A tryptophan on a loop, beside a run of strands, is the landmark of this site on a DPH-type MB domain-containing protein from Deinococcus. The binder is a nanobody of 112 residues, numbered sequentially along its chain.

Target sequence: MNGMYQAFCEACGEELLFTEQDLREFQDGDIITCDCCHTDLEIVKTDEGLELHRHVWMTTCPKCSEEFELTEEMLQKSLAQCPHCKYKFALEWEE

Starting nanobody: EVQLVESGGGLVQAGGSLRLSCVASGIRVRISYLAWYRQPPGNERDWVATIHHRLIHYADSVKGRFTVSRDNAKNTLYLQMNSLEPEDTATYYCWDYYNRIWGQGTLVTVSS

Modelled complex:
Amino acid sequence: MNGMYQAFCEACGEELLFTEQDLREFQDGDIITCDCCHTDLEIVKTDEGLELHRHVWMTTCPKCSEEFELTEEMLQKSLAQCPHCKYKFALEWEE
Amino acid sequence: EVQLVESGGGLVQAGGSLRLSCVASGIRVRISYLAWYRQPPGNERDWVATIHHRLIHYADSVKGRFTVSRDNAKNTLYLQMNSLEPEDTATYYCWDYYNRIWGQGTLVTVSS
Repeated sequence: MNGMYQAFCEACGEELLFTEQDLREFQDGDIITCDCCHTDLEIVKTDEGLELHRHVWMTTCPKCSEEFELTEEMLQKSLAQCPHCKYKFALEWEE
Repeated sequence: EVQLVESGGGLVQAGGSLRLSCVASGIRVRISYLAWYRQPPGNERDWVATIHHRLIHYADSVKGRFTVSRDNAKNTLYLQMNSLEPEDTATYYCWDYYNRIWGQGTLVTVSS
């Protein structure tokens, strides 16, 4: 029987609904964005459906080589600032 | 068990190009948090580039000359190195940030 599967945003608690087709098309580790709070969420498929875990983006500063966690503001602006040396740089994405 | 195996190193003249491979097992390159590092002779390991999902950043010293890519079907991370200079001479390593595992390294020698 086709049904809806629910999962919740780890950041804001918003309910997200998924169809059986969604479950078939998503792969483990796919990233989706919460419509409510815009937090990126990683899909973890389970026997009962799926779970959503807050995805933390990590990168390394081109200037000082220290790794750091990207904030939601940095992601929204596509501009990172290294918390260690204050260097600002654009987010670069494959493709 | 997580394993990273680098290959593709060798001797190349300055100005030349070389592509390194890092074949992974026990992780999925598509969703991993990986890096290329290099260790010049007699020196410490230096960061070269990082990839986290589709997010990629490069050290300033290699930006524009080196490109990270991957083949998810082969579970392999690549480093394309162009416009090589003698200071690029080093042993190159893959690093997995989540599992804190290094590969064995592959030696690149750039001659003038």

All structures and effects described here are model predictions, and none has been checked by experiment.

At the start, the binder's CDR2 loop lies against the target's Trp57 and pairs its backbone with the target's Glu92 and Glu94. CDR1 reaches the target's Gln27 to Asp30, while framework residues and CDR3 add further contacts. Each design is built on, and compared with, the current lead, initially the starting nanobody. Substituted residues always belong to the binder, and the residues they touch belong to the target.

Design 1 combines Tyr33→Glu in CDR1, His53→Asp in CDR2 and Tyr98→Asp in CDR3. Tyr33 rests on Met58 and hydrogen-bonds to Glu67, His53 contacts the target's Ile31, His55 and Trp57, and Tyr98 has no steady partner. Computed binding goes up, and all three substitutions are carried forward. Glu33 hydrogen-bonds to the side chain and backbone of Thr60, and Asp53 to the target's His55. These bonds may outweigh the cost of placing Glu33 and Asp98 near the negative Glu67, though no single substitution can be credited.

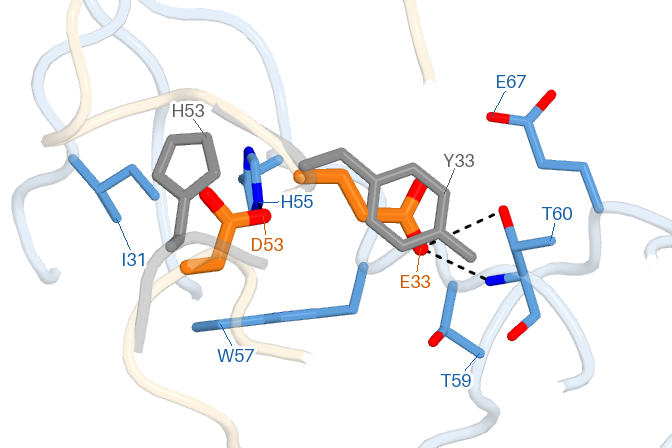
His53→Asp and Tyr33→Glu near the target's His55, Trp57, Thr60 and Glu67, with old side chains gray, new ones orange and target residues blue. Only one of the repeated predictions is pictured each time, with dashes for its possible hydrogen bonds; the discussion ignores those that don't recur across predictions.

Design 2 makes His57→Phe in CDR2, where the histidine touches Pro62 and Phe89. The substitution is predicted to stabilize the complex and joins the current lead. The new ring nestles against Thr59, Leu70, Phe89 and Leu91, a largely nonpolar patch that probably suits it better than a polar imidazole. Three supporting contacts also appear: binder Trp47 meets Phe89, binder Leu55 meets Leu75, and binder Tyr58 forms a backbone hydrogen bond with Ala90.

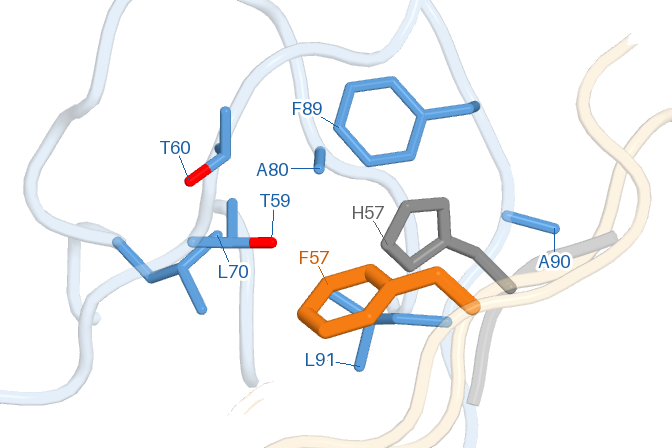
His57→Phe among the target's Thr59, Leu70, Phe89 and Leu91.

Design 3 brings together Ile56→Thr, Tyr58→Ala and Tyr97→Trp. Ile56 pairs its backbone with Glu92 and leans on Glu94, Tyr58 pairs with Ala90 and leans on Glu92, and Tyr97 in CDR3 touches Thr60. Computed binding goes down, so the lead stays. Thr56 keeps its backbone bond but loses Glu94, Ala58 makes no lasting contact, and Trp97 adds Ser65. Thinner packing along the target's strand is a plausible cause.

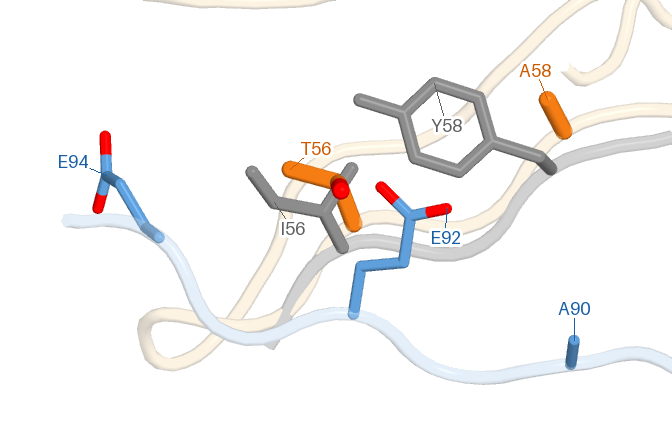
Ile56→Thr and Tyr58→Ala beside the target's Ala90, Glu92 and Glu94.

In design 4, Phe57→Leu replaces the ring that lies on Thr59, Leu70, Phe89 and Leu91. This is predicted to diminish binding and is set aside. Leucine retains Phe89 and Leu91 and picks up Pro62, but misses Thr59 and Leu70, and the three supporting contacts vanish. Being hydrophobic is apparently not enough here.

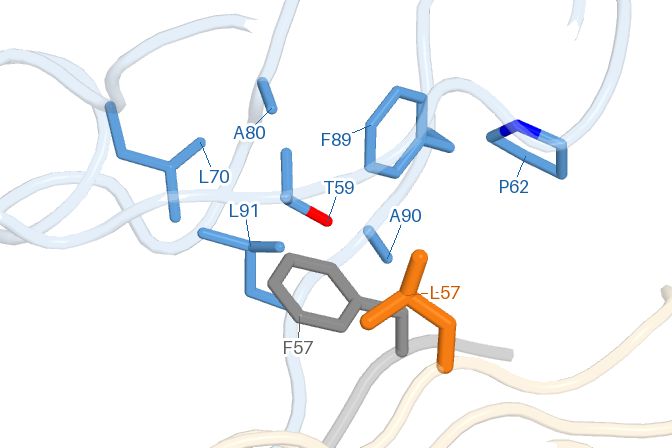
Phe57→Leu with the target's Thr59, Pro62, Leu70, Phe89 and Leu91.

Design 5 carries Asp53→His, Phe57→His and Tyr58→Ile. In the lead, Asp53 bonds to the target's His55, Phe57 covers the nonpolar patch, and Tyr58 contacts Ala90 and Glu92. Computed binding goes down sharply, and the lead is unchanged. His53 packs without the hydrogen bond, His57 reaches only Pro62 and Phe89, and Ile58 merely grazes Glu92. Undoing design 2 likely explains part of the loss.

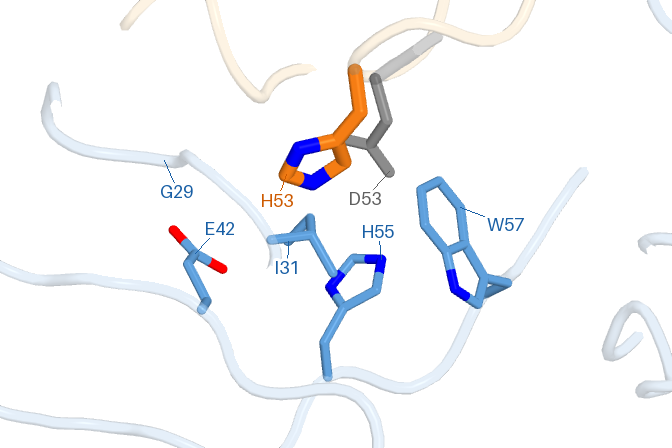
Asp53→His near the target's Ile31, His55 and Trp57.

Design 6 makes Ile51→Val, Arg54→Lys and Tyr58→Met, all in CDR2. Ile51 only brushes Glu94, Arg54 lies on Trp57 and Trp93 with a backbone bond to Glu94, and Tyr58 meets Ala90 and Glu92. Computed binding holds about level, and the lead is retained. Val51 has no steady contact, Lys54 reproduces the arginine's contacts, and Met58 of the binder keeps the bond to Ala90 while losing Glu92. Preserving the backbone pairing may matter more than these particular side chains.

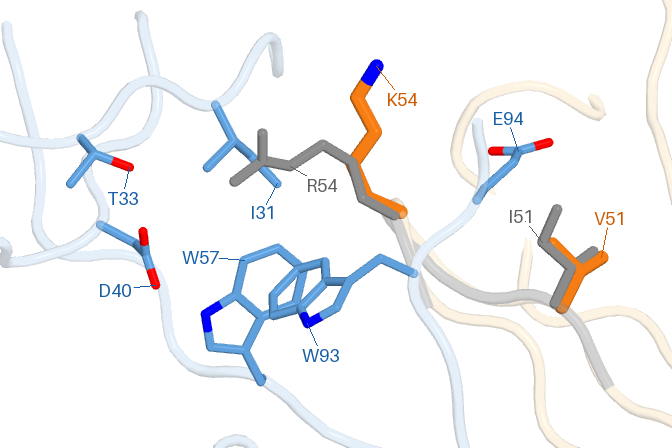
Arg54→Lys and Ile51→Val near the target's Trp57, Trp93 and Glu94.

Design 7 introduces Asp53→Gln, Leu55→Arg and Tyr58→His. Asp53 bonds to the target's His55, Leu55 sits among Trp57, Leu75 and Trp93, and Tyr58 lies along Ala90 and Glu92. The set is predicted to destabilize the complex severely and is dropped. No reliable binding arrangement emerges, so new contacts cannot be assigned. A charged arginine in the leucine's greasy surroundings is one suspect.

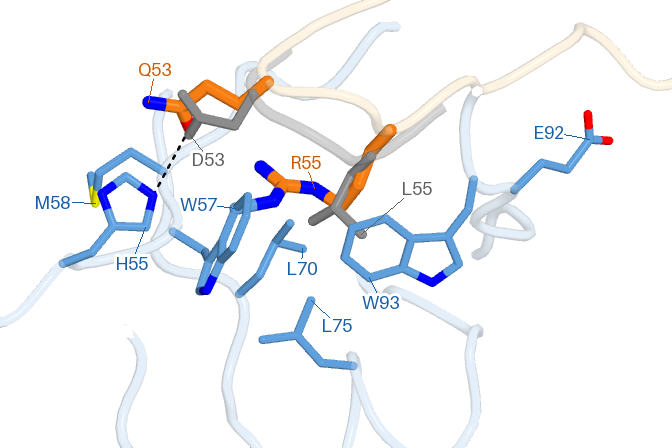
Leu55→Arg and Asp53→Gln with the target's His55, Trp57, Leu75 and Trp93.

Design 8 joins His52→Phe, Leu55→Glu and Phe57→His. His52 touches the target's Met58 and hydrogen-bonds to its backbone, while Leu55 and Phe57 occupy their neighboring nonpolar patches. Computed binding goes down steeply, leaving the lead in place. The model cannot settle on a placement for this binder. Making both hydrophobic positions polar could be responsible, as could removing the hydrogen-bonding ring at 52.

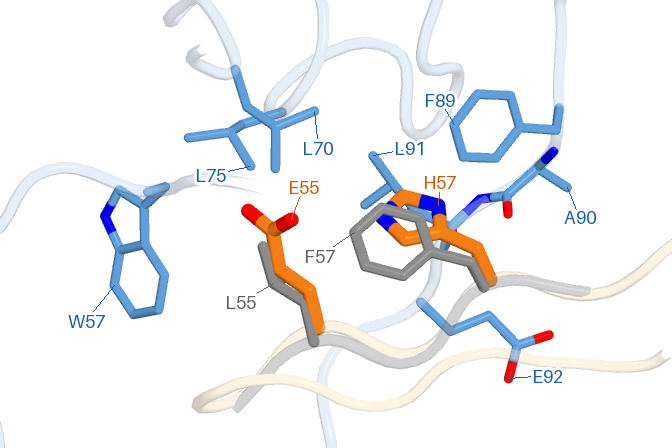
Phe57→His and Leu55→Glu, laid onto the earlier pose, near the target's Trp57, Leu75, Phe89 and Leu91.

Design 9 consists of Arg30→Leu, Glu33→Asp and Leu55→Phe. Arg30 in CDR1 hydrogen-bonds to Gln27 and the Asp28 backbone and forms a salt bridge with Asp30. Glu33 bonds to Thr60, and Leu55 contacts Trp57, Leu75 and Trp93. Together the substitutions are predicted to diminish binding greatly, and none is kept. With the docking uncertain, only chemistry offers clues: leucine cannot make the arginine's polar bonds, aspartate has less reach than glutamate, and phenylalanine may crowd the tryptophans.

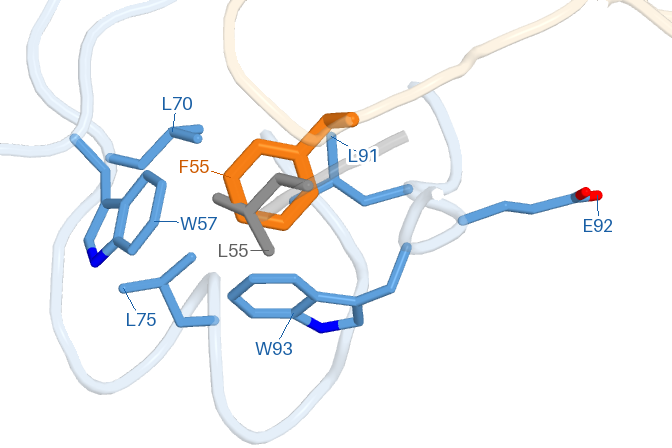
Leu55→Phe amid the target's Trp57, Leu75 and Trp93.

Design 10 makes Tyr97→Trp alone, at the CDR3 residue that rests on Thr60. Computed binding is essentially unchanged, so the lead keeps its tyrosine. Tryptophan touches Thr60 and Ser65, but the added contact brings no evident benefit. This suggests that the loss in design 3 comes mainly from position 56, position 58 or both.

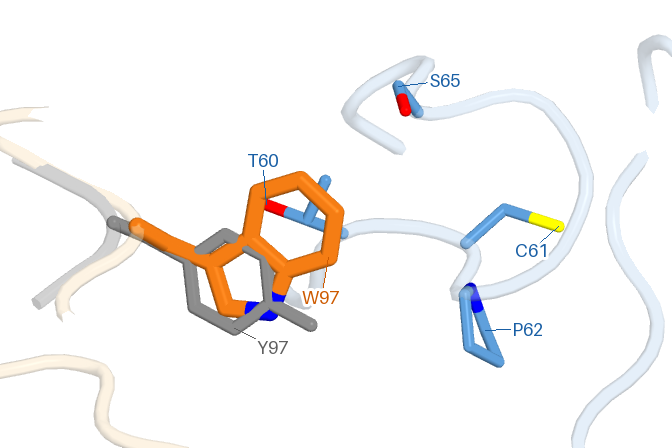
Tyr97→Trp beside the target's Thr60 and Ser65.

Design 11 applies Glu33→Tyr, Asp53→His and Phe57→His, replacing the residues that engage Thr60, the target's His55 and the patch around Phe89. The complex is predicted to be strongly destabilized, and the lead stands. Tyr33 returns to the target's Met58 and Glu67, His53 loses the hydrogen bond, and His57 bonds to Thr59 and the backbone of Ala90 and Glu92 but misses Leu70. This is the starting nanobody except for Asp98, so that aspartate alone seems unable to supply the gains made so far.

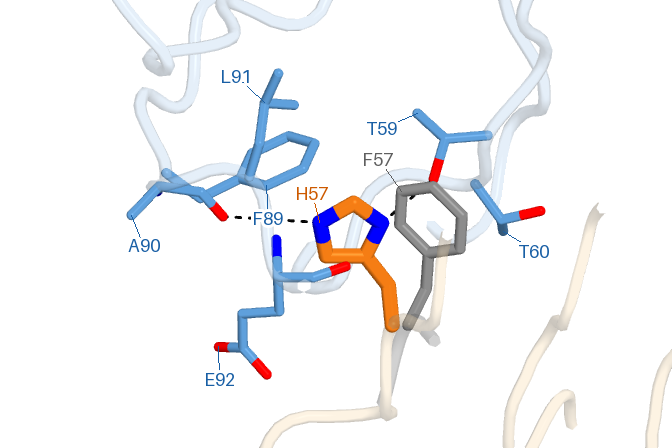
Phe57→His near the target's Thr59, Phe89, Ala90, Leu91 and Glu92.

Design 12 groups Leu55→Ile, Phe57→Asn and Tyr58→Asp. The original side chains rest on the two target tryptophans, the patch around Phe89, and Glu92, respectively. Computed binding goes down a long way, and the design is discarded. There is no trustworthy structure to inspect. Asparagine would probably cover the nonpolar patch poorly, and aspartate could repel Glu92, but the effects cannot be separated.

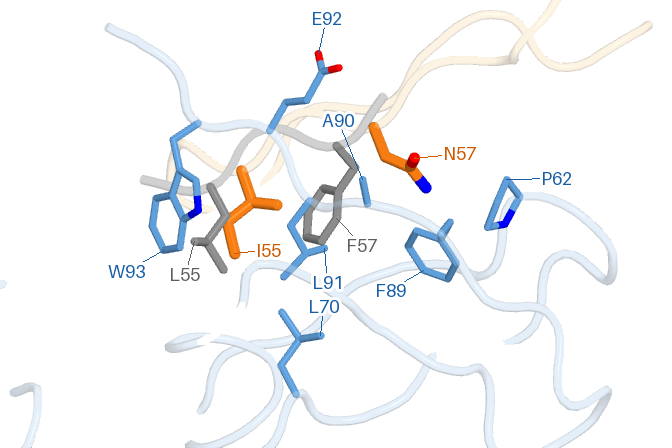
Leu55→Ile and Phe57→Asn with the target's Leu70, Phe89, Leu91 and Trp93.

Design 13 has only Arg54→Lys, at the residue that lies on Trp57 and Trp93 and pairs with Glu94. Predicted binding is about the same, and arginine stays. Lysine keeps all these contacts, presumably because either long, positively charged side chain can lie across aromatic rings.

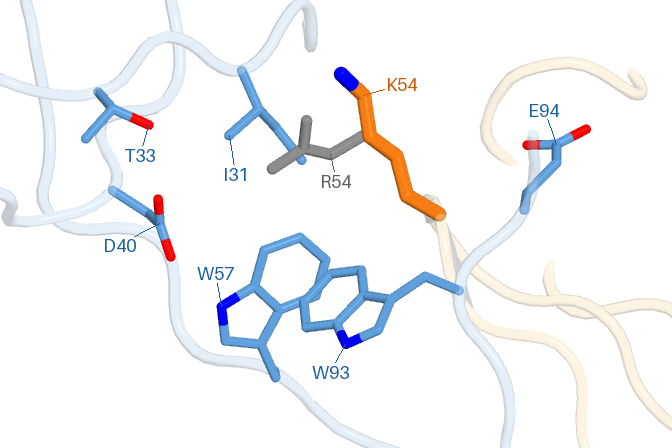
Arg54→Lys next to the target's Trp57, Trp93 and Glu94.

Design 14 makes Leu55→His, where the leucine touches Trp57, Leu75 and Trp93. This single substitution is predicted to diminish binding drastically and is not adopted. The histidine contacts Leu70 and Trp93 but loses Trp57 and Leu75. A flat, polar ring seems ill suited to this hollow, which strengthens the suspicion that position 55 contributes to the losses in designs 7 and 8.

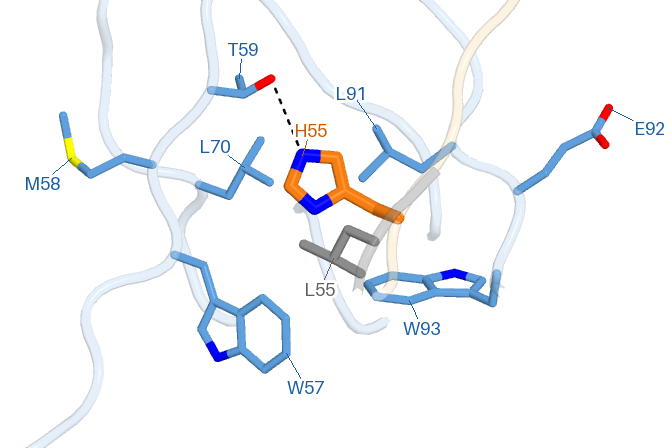
Leu55→His among the target's Trp57, Leu70 and Trp93.

In design 15, Phe57→Met replaces the ring contacting Thr59, Leu70, Phe89 and Leu91. Computed binding goes down, and phenylalanine remains. Methionine touches just Phe89 and Leu91, and the three supporting contacts from design 2 disappear. A flexible chain probably cannot fill the space as a broad ring does.

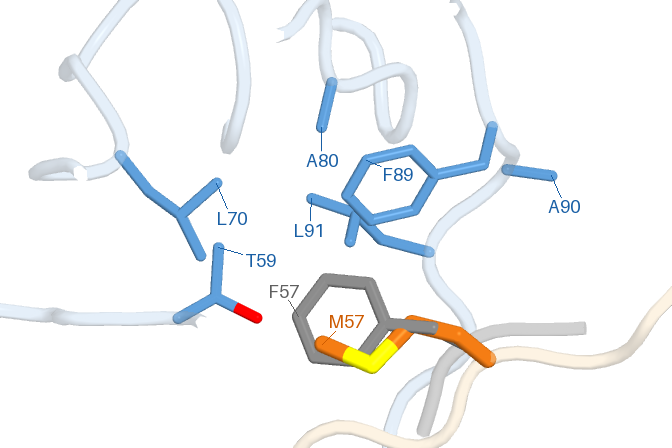
Phe57→Met near the target's Thr59, Leu70, Phe89 and Leu91.

Design 16 combines Glu33→Tyr, Arg54→Gln and Leu55→Met. Glu33 bonds to Thr60, Arg54 and Leu55 both touch Trp57 and Trp93, and Leu55 also reaches Leu75. The combination is predicted to destabilize the complex, so the lead holds. Tyr33 preserves the bonds to Thr60, while Gln54 keeps only its backbone bond to Glu94. Met55 retains both tryptophans but trades Leu75 for Leu70 and Leu91. Lost packing at 54 or shifted packing at 55 could account for the decline.

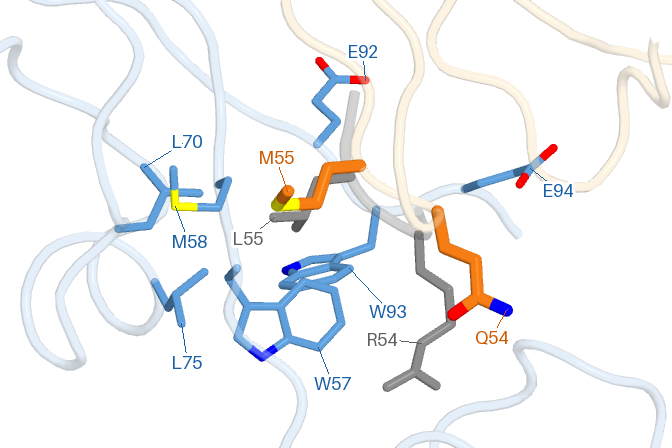
Leu55→Met and Arg54→Gln with the target's Trp57, Leu70, Leu75, Trp93 and Glu94.

Design 17 makes Phe57→Tyr, adding a hydroxyl to the ring that sits on Thr59, Leu70, Phe89 and Leu91. Computed binding goes down, and the substitution is left out. Tyrosine hydrogen-bonds to Thr59 and keeps Phe89 and Leu91, but loses Leu70. Binder Trp47 also parts from Phe89, and binder Leu55 from Leu75. The new bond apparently does not repay the disturbed packing.

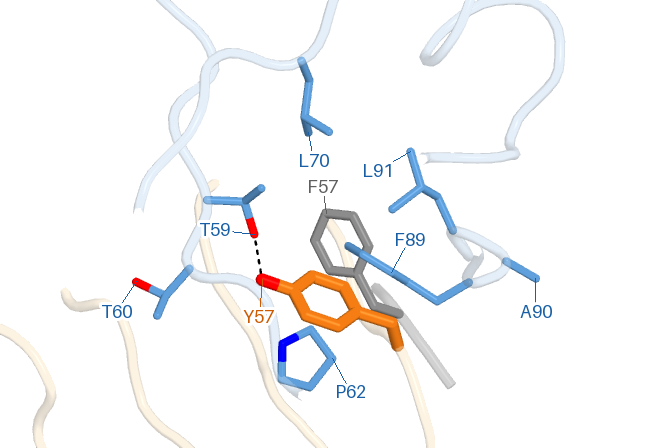
Phe57→Tyr beside the target's Thr59, Leu70, Phe89 and Leu91.

The best design overall is design 2, carrying Tyr33→Glu, His53→Asp, His57→Phe and Tyr98→Asp. Its computed binding is far above that of the starting nanobody, although confidence in its interface is only moderate.

Final nanobody: EVQLVESGGGLVQAGGSLRLSCVASGIRVRISELAWYRQPPGNERDWVATIHDRLIFYADSVKGRFTVSRDNAKNTLYLQMNSLEPEDTATYYCWDYDNRIWGQGTLVTVSS

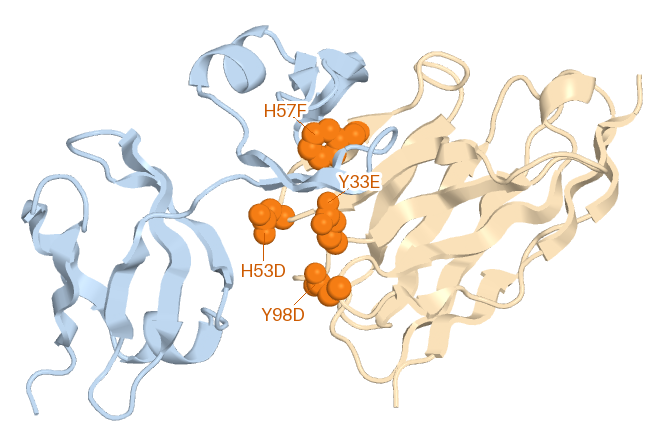
The whole final complex, with the target pale blue, the binder pale orange and side chains that differ from the start as orange spheres.

For this target, the predictions favor a CDR2 that pairs its backbone with the target's Ala90, Glu92 and Glu94 while presenting two hydrophobic side chains. Binder position 57 does best with phenylalanine, the only residue tried there that is seen to reach the target's Leu70 as well as Phe89 and Leu91. Position 55 does best with leucine, set among the target's Trp57, Leu75 and Trp93. Position 54 accepts arginine or lysine against the tryptophans, and position 97 accepts tyrosine or tryptophan.

Around this core, the favored design has polar partners whose individual worth is less certain: binder Arg30 for the target's Asp30, Glu33 for Thr60, His52 for the Met58 backbone and Asp53 for His55, with framework Lys63 and Arg70 forming salt bridges to the target's Glu92 and Glu94. The predictions argue against polar or charged side chains at binder position 55, against smaller, more flexible or more polar replacements for Phe57 and, more tentatively, against trimming positions 56 and 58 together.